Q: The target is the transcription regulator PadR N-terminal domain-containing protein from Halarchaeum: MTEPTDAGRGARTTLDESASDKLAHLTAFQRDLLHALDRCGPSKGLTVKRAVGEYYGEEVNHGRLYPNLDALADAGLIAKREVDGRTNEYELTERGRRALRARREWTASGGASA

The starting nanobody, numbered sequentially, is: QVQLQESGGGLVQAGGSLRLSCAASGGISSIDYMAWFRQAPGKAREFAAGISTRGGTTDYEDSVKGRFTISRDNAKNTMYLQMNSLKPEDTAVYYCAALVRLDGGGFDDDRYKTYWGKGTQVTVSS

A model of the two together, with the target as the first chain:
């Protein structure tokens, strides 16, 4: 048996803990928006709306969508930028990507306690 | 530009009712959607109910369906939230939001700017 790589005692959990805490205060809809952007990449709002609507099996109202995208941008989890003077594009920030990764690791590796 | 004024908040016992109002002024002809969001201490501001200004299509968060009814009087540019069967968990600051479409049509996405009211406190005692 080869020696384990000297990475077993990790600061890994420490590094991702504050990013995971960022998602803990979000609503389920806000988390689903993050996952939609992770799947779609940089996207216009209507693209995100369609993706989440397909997941829910129902249309998502503009009045729900856009203020929540703005809230995620204000939290630093996504970036919002104007494209061509006519359209907004949304994309996960590096912080948002780290937060989603930390949550996936949390649900996959530690969620089956007792 | 767009100004929003909420009213109707207050203290009410569990099981009671309140009606919130949000009067819009300023560039109101460009408002496409209005919504109520709420924020309890220590939690994210969450969507409660929304309505399109054209056609009156409504949407509700699951936790308020059947208890809350959103409506709009287009002539007065005022949105309402009728809240029935109130629970202590409904305690929050309630914010009016208005979505104004910015010029940029012709694509498969629109630009919107969200305007917020100052909020009105709703407190439901047990």
């Amino acid at each position: 048996m080869t020696e384990p790589t000297d990475a077993g005692r990790g600061a890994r959990t420490t590094l991702d803990e504050s990013a995971s805490d960022k998602l803990a205060h979000l609503t389920a809809f806000q988390r689903d928006l993050l996952h939609a952007l992770d799947r779609c990449g940089p996207s216009k709002g209507l693209t995100v709306k369609r993706a989440v609507g397909e997941y829910y099996g129902e249309e998502v109202n503009h009045g729900r969508l856009y203020p929540n995208l703005d809230a995620l941008a204000d939290a630093g989890l996504i970036a919002k930028r104007e494209v061509d003077g006519r359209t907004n594009e949304y994309e996960l920030t590096e912080r948002g990507r780290r937060a989603l990764r930390a949550r996936r690791e949390w649900t996959a590796s530690g969620g089956a306690s007792a | 530009q767009v100004q929003l004024q909420e009213s109707g908040g207050g203290l009410v016992q569990a099981g009671g009712s309140l009606r919130l109002s949000c009067a819009a002024s300023g560039g109101i002809s460009s408002i496409d959607y209005m919504a109520w969001f709420r924020q309890a201490p220590g939690k994210a501001r969450e969507f409660a109910a929304g309505i399109s200004t054209r056609g009156g299509t409504t949407d509700y968060e699951d936790s308020v369906k059947g208890r809350f009814t959103i409506s709009r009087d287009n002539a007065k540019n005022t949105m309402y939230l009728q809240m029935n069967s109130l629970k202590p968990e409904d305690t929050a600051v309630y914010y009016c939001a208005a979505l104004v479409r910015l010029d940029g049509g012709g694509f498969d996405d629109d630009r919107y700017k969200t305007y917020w009211g100052k909020g009105t406190q709703v407190t439901v005692s047990s």

A: All structures and binding effects here are computer predictions, not measurements.

Q: What comes of changing the binder's Thr57 to Tyr and Asp109 to Met? The originals graze target Asn61 and Thr87, respectively.

A: The pair is computed to be neutral, so the starting nanobody remains the reference for comparison. Tyr57 stays peripheral, while Met109 rests against target Arg86 without evident benefit.

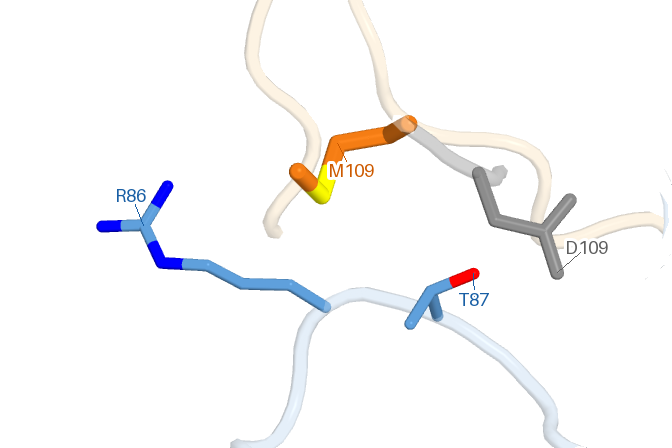
Asp109 to Met near target Arg86 and Thr87, with the old binder overlaid on the new pose (old side chain gray, new orange, target blue). The close-ups each come from a single predicted structure, whose polar contacts are dashed; only those that persist from model to model count as bonds in the text.

Q: What about Tyr33 to Leu in CDR1? The tyrosine lies against target His62.

A: This substitution is computed to be unfavorable. Leucine meets target Gly63 instead, and binder Leu99 loses target Gly63 and Pro67. Giving up the histidine contact may loosen this patch.

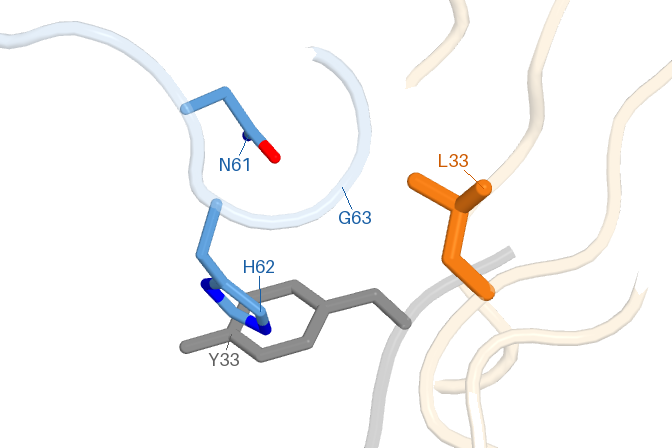
Tyr33 to Leu beside target Asn61, His62 and Gly63.

Q: And Thr57 to Ser with Asp103 to Ser? These positions only brush target Asn61 and Gly85.

A: Together they are computed to be favorable, and both enter the reference. The serines remain marginal contacts, but binder Asp110 gains a hydrogen bond to target Asn88's backbone, so the benefit may be indirect.

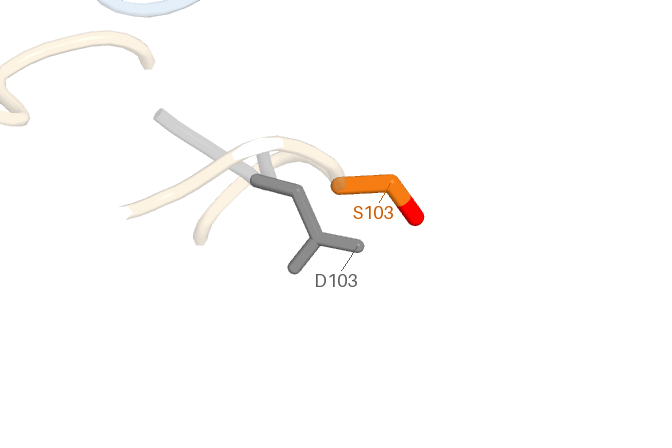
Asp103 to Ser, with no target residue close enough to show.

Q: Next come Asp109 to Thr and Tyr112 to Ser in CDR3. The aspartate skims target Arg86, and the tyrosine leans on target His62 and Tyr66.

A: The design is computed to be strongly unfavorable. Thr109 makes little contact, Ser112 hardly reaches Tyr66, and binder Asp59 loses its salt bridge to target Arg64. Lost aromatic packing is a plausible cause, though neither substitution is isolated.

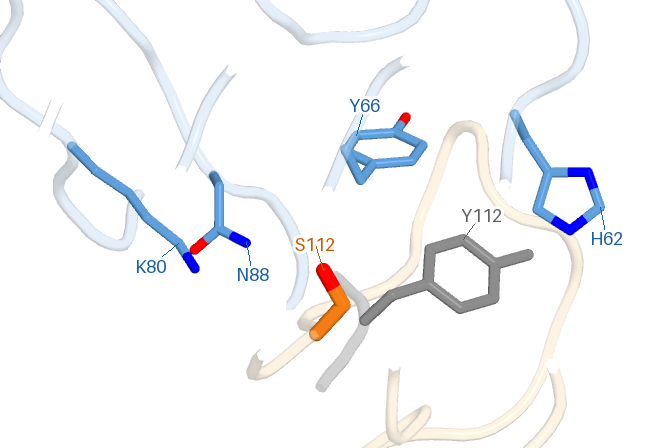
Tyr112 to Ser with target His62, Tyr66, Lys80 and Asn88.

Q: How do Tyr33 to Phe and Ser52 to Pro fare? The tyrosine contacts target His62, and the serine just reaches target Asn61.

A: They are computed to make little difference. Phe33 keeps His62 and adds target Gly63, while Pro52 has no stable partner. The tyrosine hydroxyl appears dispensable.

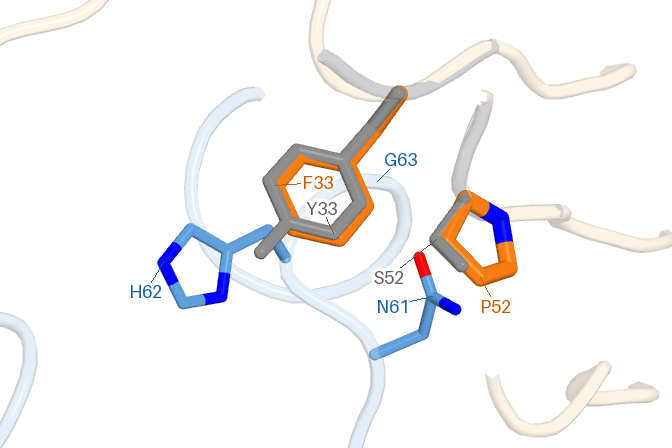
Tyr33 to Phe and Ser52 to Pro near target Asn61, His62 and Gly63.

Q: What of Gly50 to Asn with Arg111 to Asp? The glycine grazes target Asn61; the arginine pairs with target Glu82 and lies along Gly85 through Asn88.

A: The computed effect is neutral. Asn50 hydrogen-bonds to target Gly63's backbone. Asp111 gives up the salt bridge but bonds to target Tyr66 and the backbones of Gly45, Leu46, Arg86 and Asn88, so gains and losses may cancel.

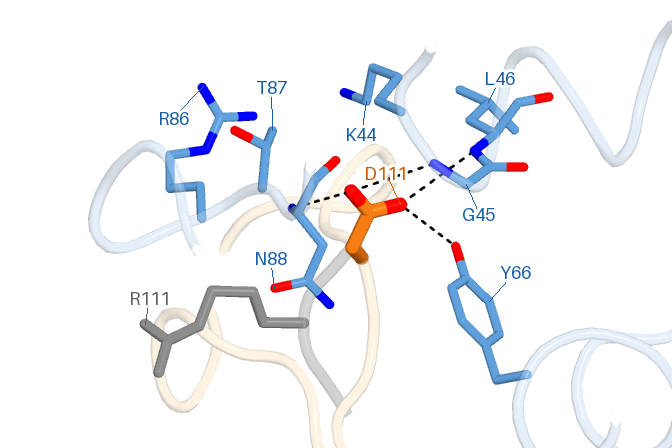
Arg111 to Asp among target Gly45, Leu46, Tyr66 and Asn88.

Q: Binder Asp110 hydrogen-bonds to target Thr87 and the backbones of Gly45, Leu46, Arg86 and Asn88. What does Asp110 to Phe do?

A: It is computed to be unfavorable. Phenylalanine only skims target Tyr66, Arg86 and Thr87. Its ring cannot replace the hydrogen bonds and probably fits this polar niche poorly.

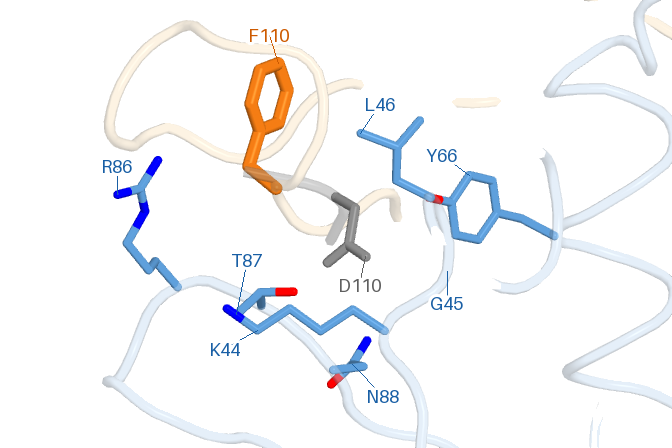
Asp110 to Phe among target Gly45, Leu46, Thr87 and Asn88.

Q: And Asp110 to Leu, starting from that same network?

A: Leucine is computed to be strongly unfavorable. It keeps contact with target Leu46 but none of the hydrogen bonds. A nonpolar side chain may leave the target's backbone groups without partners.

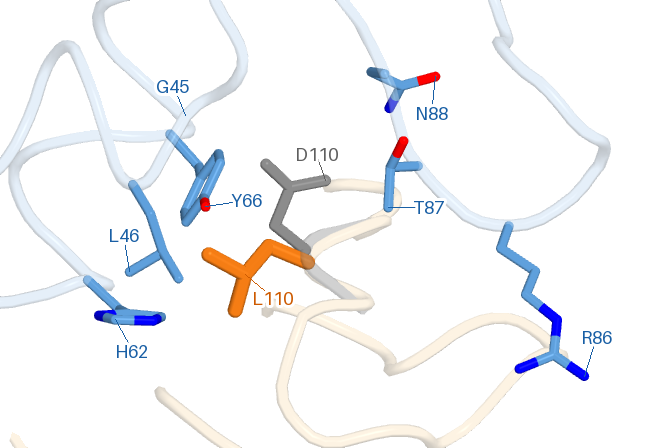
Asp110 to Leu near target Gly45, Leu46 and Asn88.

Q: Suppose Asp110 to Trp comes with Tyr112 to Ile, altering that network and the ring against target His62 and Tyr66?

A: That combination is computed to be strongly unfavorable. The binder shifts, Trp110 makes only glancing contacts, and Ile112 keeps Tyr66 but loses His62. Both the added bulk and the missing ring could contribute.

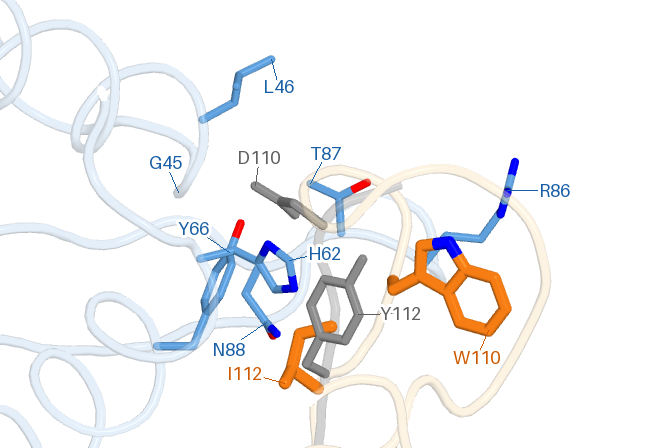
Asp110 to Trp and Tyr112 to Ile with target His62, Tyr66 and Thr87.

Q: What happens with Tyr33 to Asp, at the contact with target His62?

A: This is computed to be favorable and joins the reference. Asp33 keeps His62 and adds target Gly63, hydrogen-bonding to its backbone, while binder Ser57's backbone bonds to target Asn61. A short hydrogen-bond acceptor seems well suited to the accessible backbone at this helix's start.

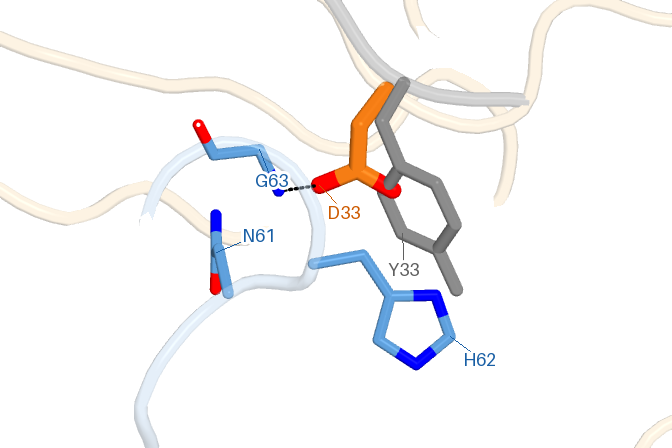
Tyr33 to Asp beside target Asn61, His62 and Gly63.

Q: How about Ser57 to Gly and Thr58 to Val? The serine has that backbone bond to target Asn61, which the threonine brushes.

A: The design is computed to be level with the reference. Both contacts persist, presumably because a backbone bond needs no particular side chain.

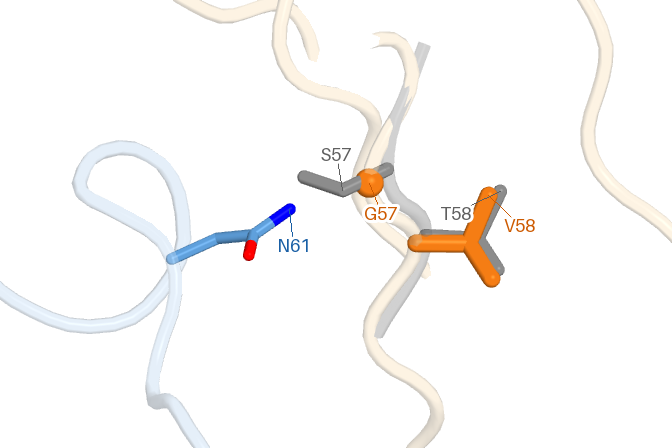
Ser57 to Gly and Thr58 to Val beside target Asn61.

Q: And Gly50 to Trp with Asp108 to Leu, where the originals lightly touch target Asn61 and Leu46?

A: These are computed to be strongly unfavorable. Trp50 presses against target Asn61 and Gly63, the binder moves, and its Asp33 loses target His62 and Gly63. Leu108 remains peripheral, so crowding by tryptophan is the likelier cause.

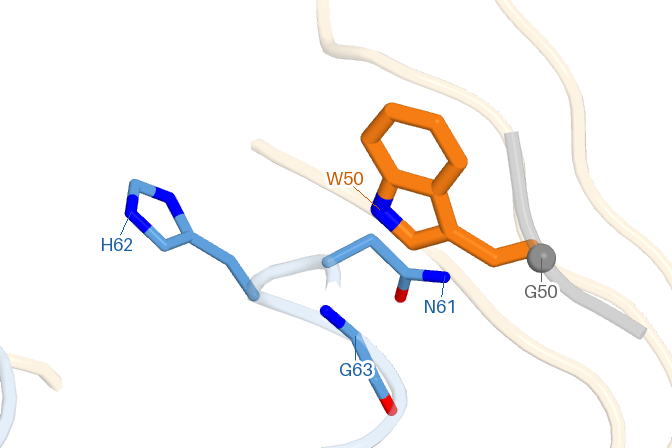
Gly50 to Trp near target Asn61, His62 and Gly63.

Q: What about Ser57 to Leu plus Asp110 to Leu? The serine bonds to target Asn61, the aspartate to the target backbone at Gly45, Arg86 and Asn88.

A: The pair is computed to be unfavorable. Leu57 reaches target Glu59, but Leu110 forms none of the aspartate's bonds. Its earlier result alone suggests that Leu110 is the liability.

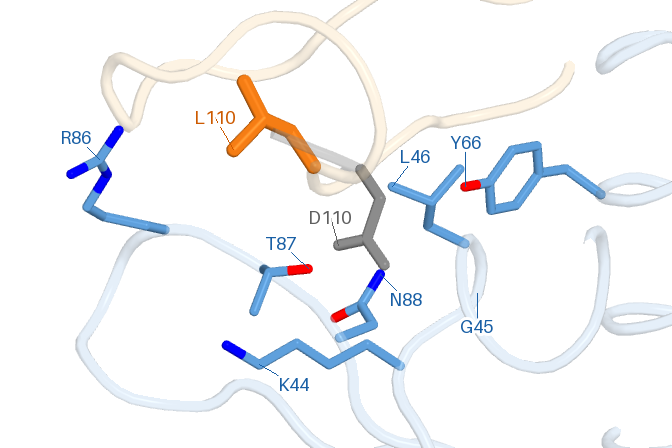
Asp110 to Leu among target Gly45, Tyr66, Arg86 and Asn88.

Q: Consider Asp59 to Leu and Asp108 to Met. Asp59 bonds to target Asn61's backbone and pairs with Arg64, while Asp108 grazes target Leu46.

A: The result is computed to be strongly unfavorable. Leu59 touches both partners without those polar bonds, Met108 stays marginal, and the binder repositions. The carboxylate at 59 probably helps anchor CDR2.

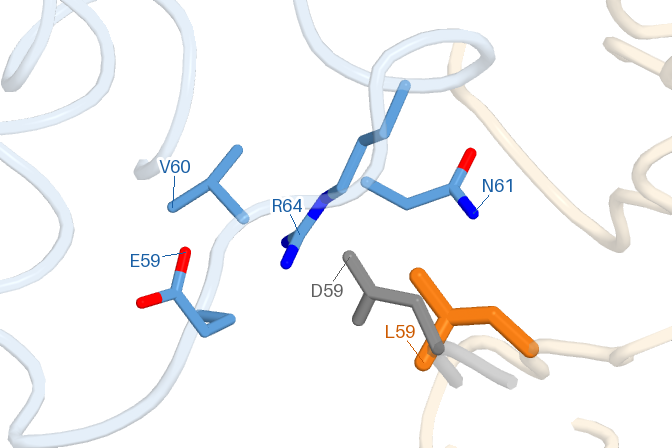
Asp59 to Leu with target Asn61 and Arg64.

Q: Binder Asp109 now forms a salt bridge with target Arg86. Does Asp109 to Pro matter?

A: It is computed to be neutral. Proline loses the bridge and merely brushes target Leu46, His62 and Tyr66, suggesting that this charge pair contributes little.

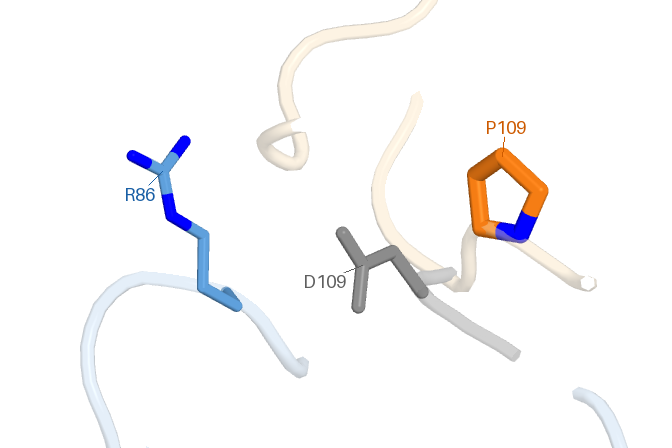
Asp109 to Pro beside target Arg86.

Q: And Ile51 to Met, at the fringe of target Asn61?

A: No real change is computed. Methionine is equally peripheral, which probably explains the tolerance.

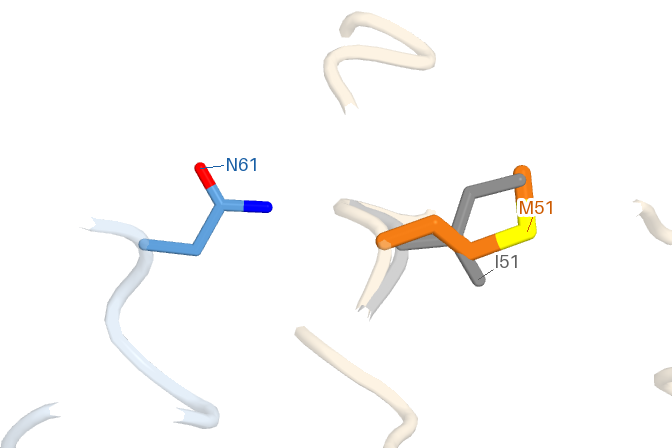
Ile51 to Met near target Asn61.

Q: What follows from Asp59 to Tyr with Asp109 to Trp? The aspartates pair with target Arg64 and Arg86, respectively.

A: This design is computed to be unfavorable. Tyr59 rests on target Asn61 and Trp109 on target Gly85 and Arg86, but both bridges disappear and the binder shifts. Since position 109 tolerates other residues, losing Asp59 likely matters more.

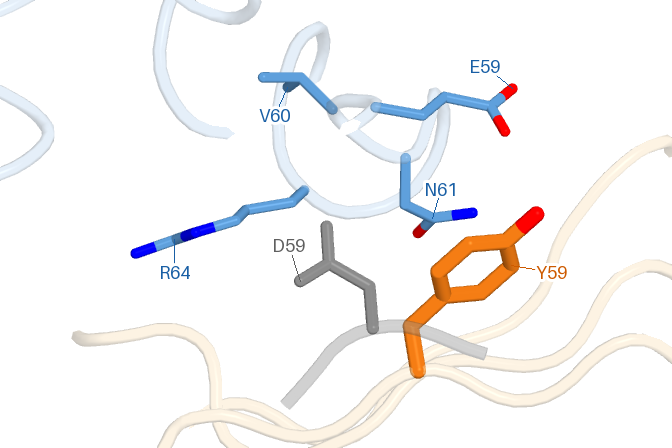
Asp59 to Tyr with target Asn61 and Arg64.

Q: And Thr58 to Leu with Asp110 to Gly? The threonine skims target Asn61, and the aspartate bonds to the target backbone at Gly45, Arg86 and Asn88.

A: The pair is computed to be favorable and is carried forward. Leu58 stays peripheral, while Gly110's backbone bonds to target Thr87. Binder Arg111 gains a backbone bond with target Arg86, and binder Asp32 bonds to target His62. Glycine may let the loop settle in a way bulky replacements cannot, though neither substitution is tested alone.

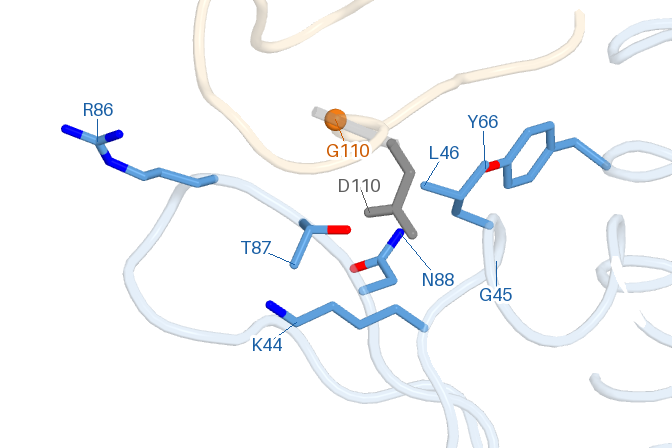
Asp110 to Gly among target Gly45, Arg86, Thr87 and Asn88.

Q: Which design is best overall?

A: The one combining Tyr33 to Asp, Thr57 to Ser, Thr58 to Leu, Asp103 to Ser and Asp110 to Gly. It is computed to be far more favorable than the start, with a confidently predicted interface.

Its sequence is: QVQLQESGGGLVQAGGSLRLSCAASGGISSIDDMAWFRQAPGKAREFAAGISTRGGSLDYEDSVKGRFTISRDNAKNTMYLQMNSLKPEDTAVYYCAALVRLSGGGFDDGRYKTYWGKGTQVTVSS

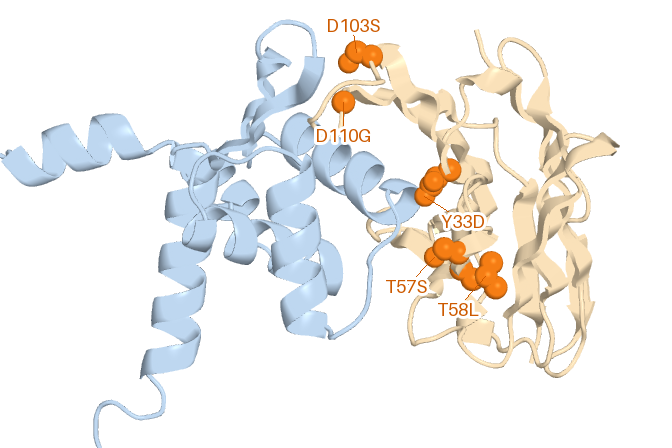
The final complex, with the target pale blue, the binder pale orange and the substituted side chains as orange spheres.

Q: What does this target want from a binder?

A: Around target Asn61 to Arg64, the predictions favor short acidic side chains: binder Asp33 bonds to the backbone, and Asp59 pairs with Arg64, as does binder Glu61. Further along the helix, they favor aromatic packing, with binder Tyr112 against target Tyr66. Binder Phe37 and Trp116 cover target Pro67, although neither is varied.

At target Arg86 to Asn88, they favor a CDR3 that can hydrogen-bond closely, with glycine or aspartate at binder position 110. In the glycine design, binder Asp109 bonds to target Tyr66, Thr87 and the Leu46 backbone, while binder Arg111 pairs with target Glu82.

Binder positions 51, 57 and 58 appear tolerant. The predictions argue against bulky nonpolar residues at 110 and leucine at 33 and, from paired substitutions only, against tryptophan at 50 or replacing Asp59 or Tyr112.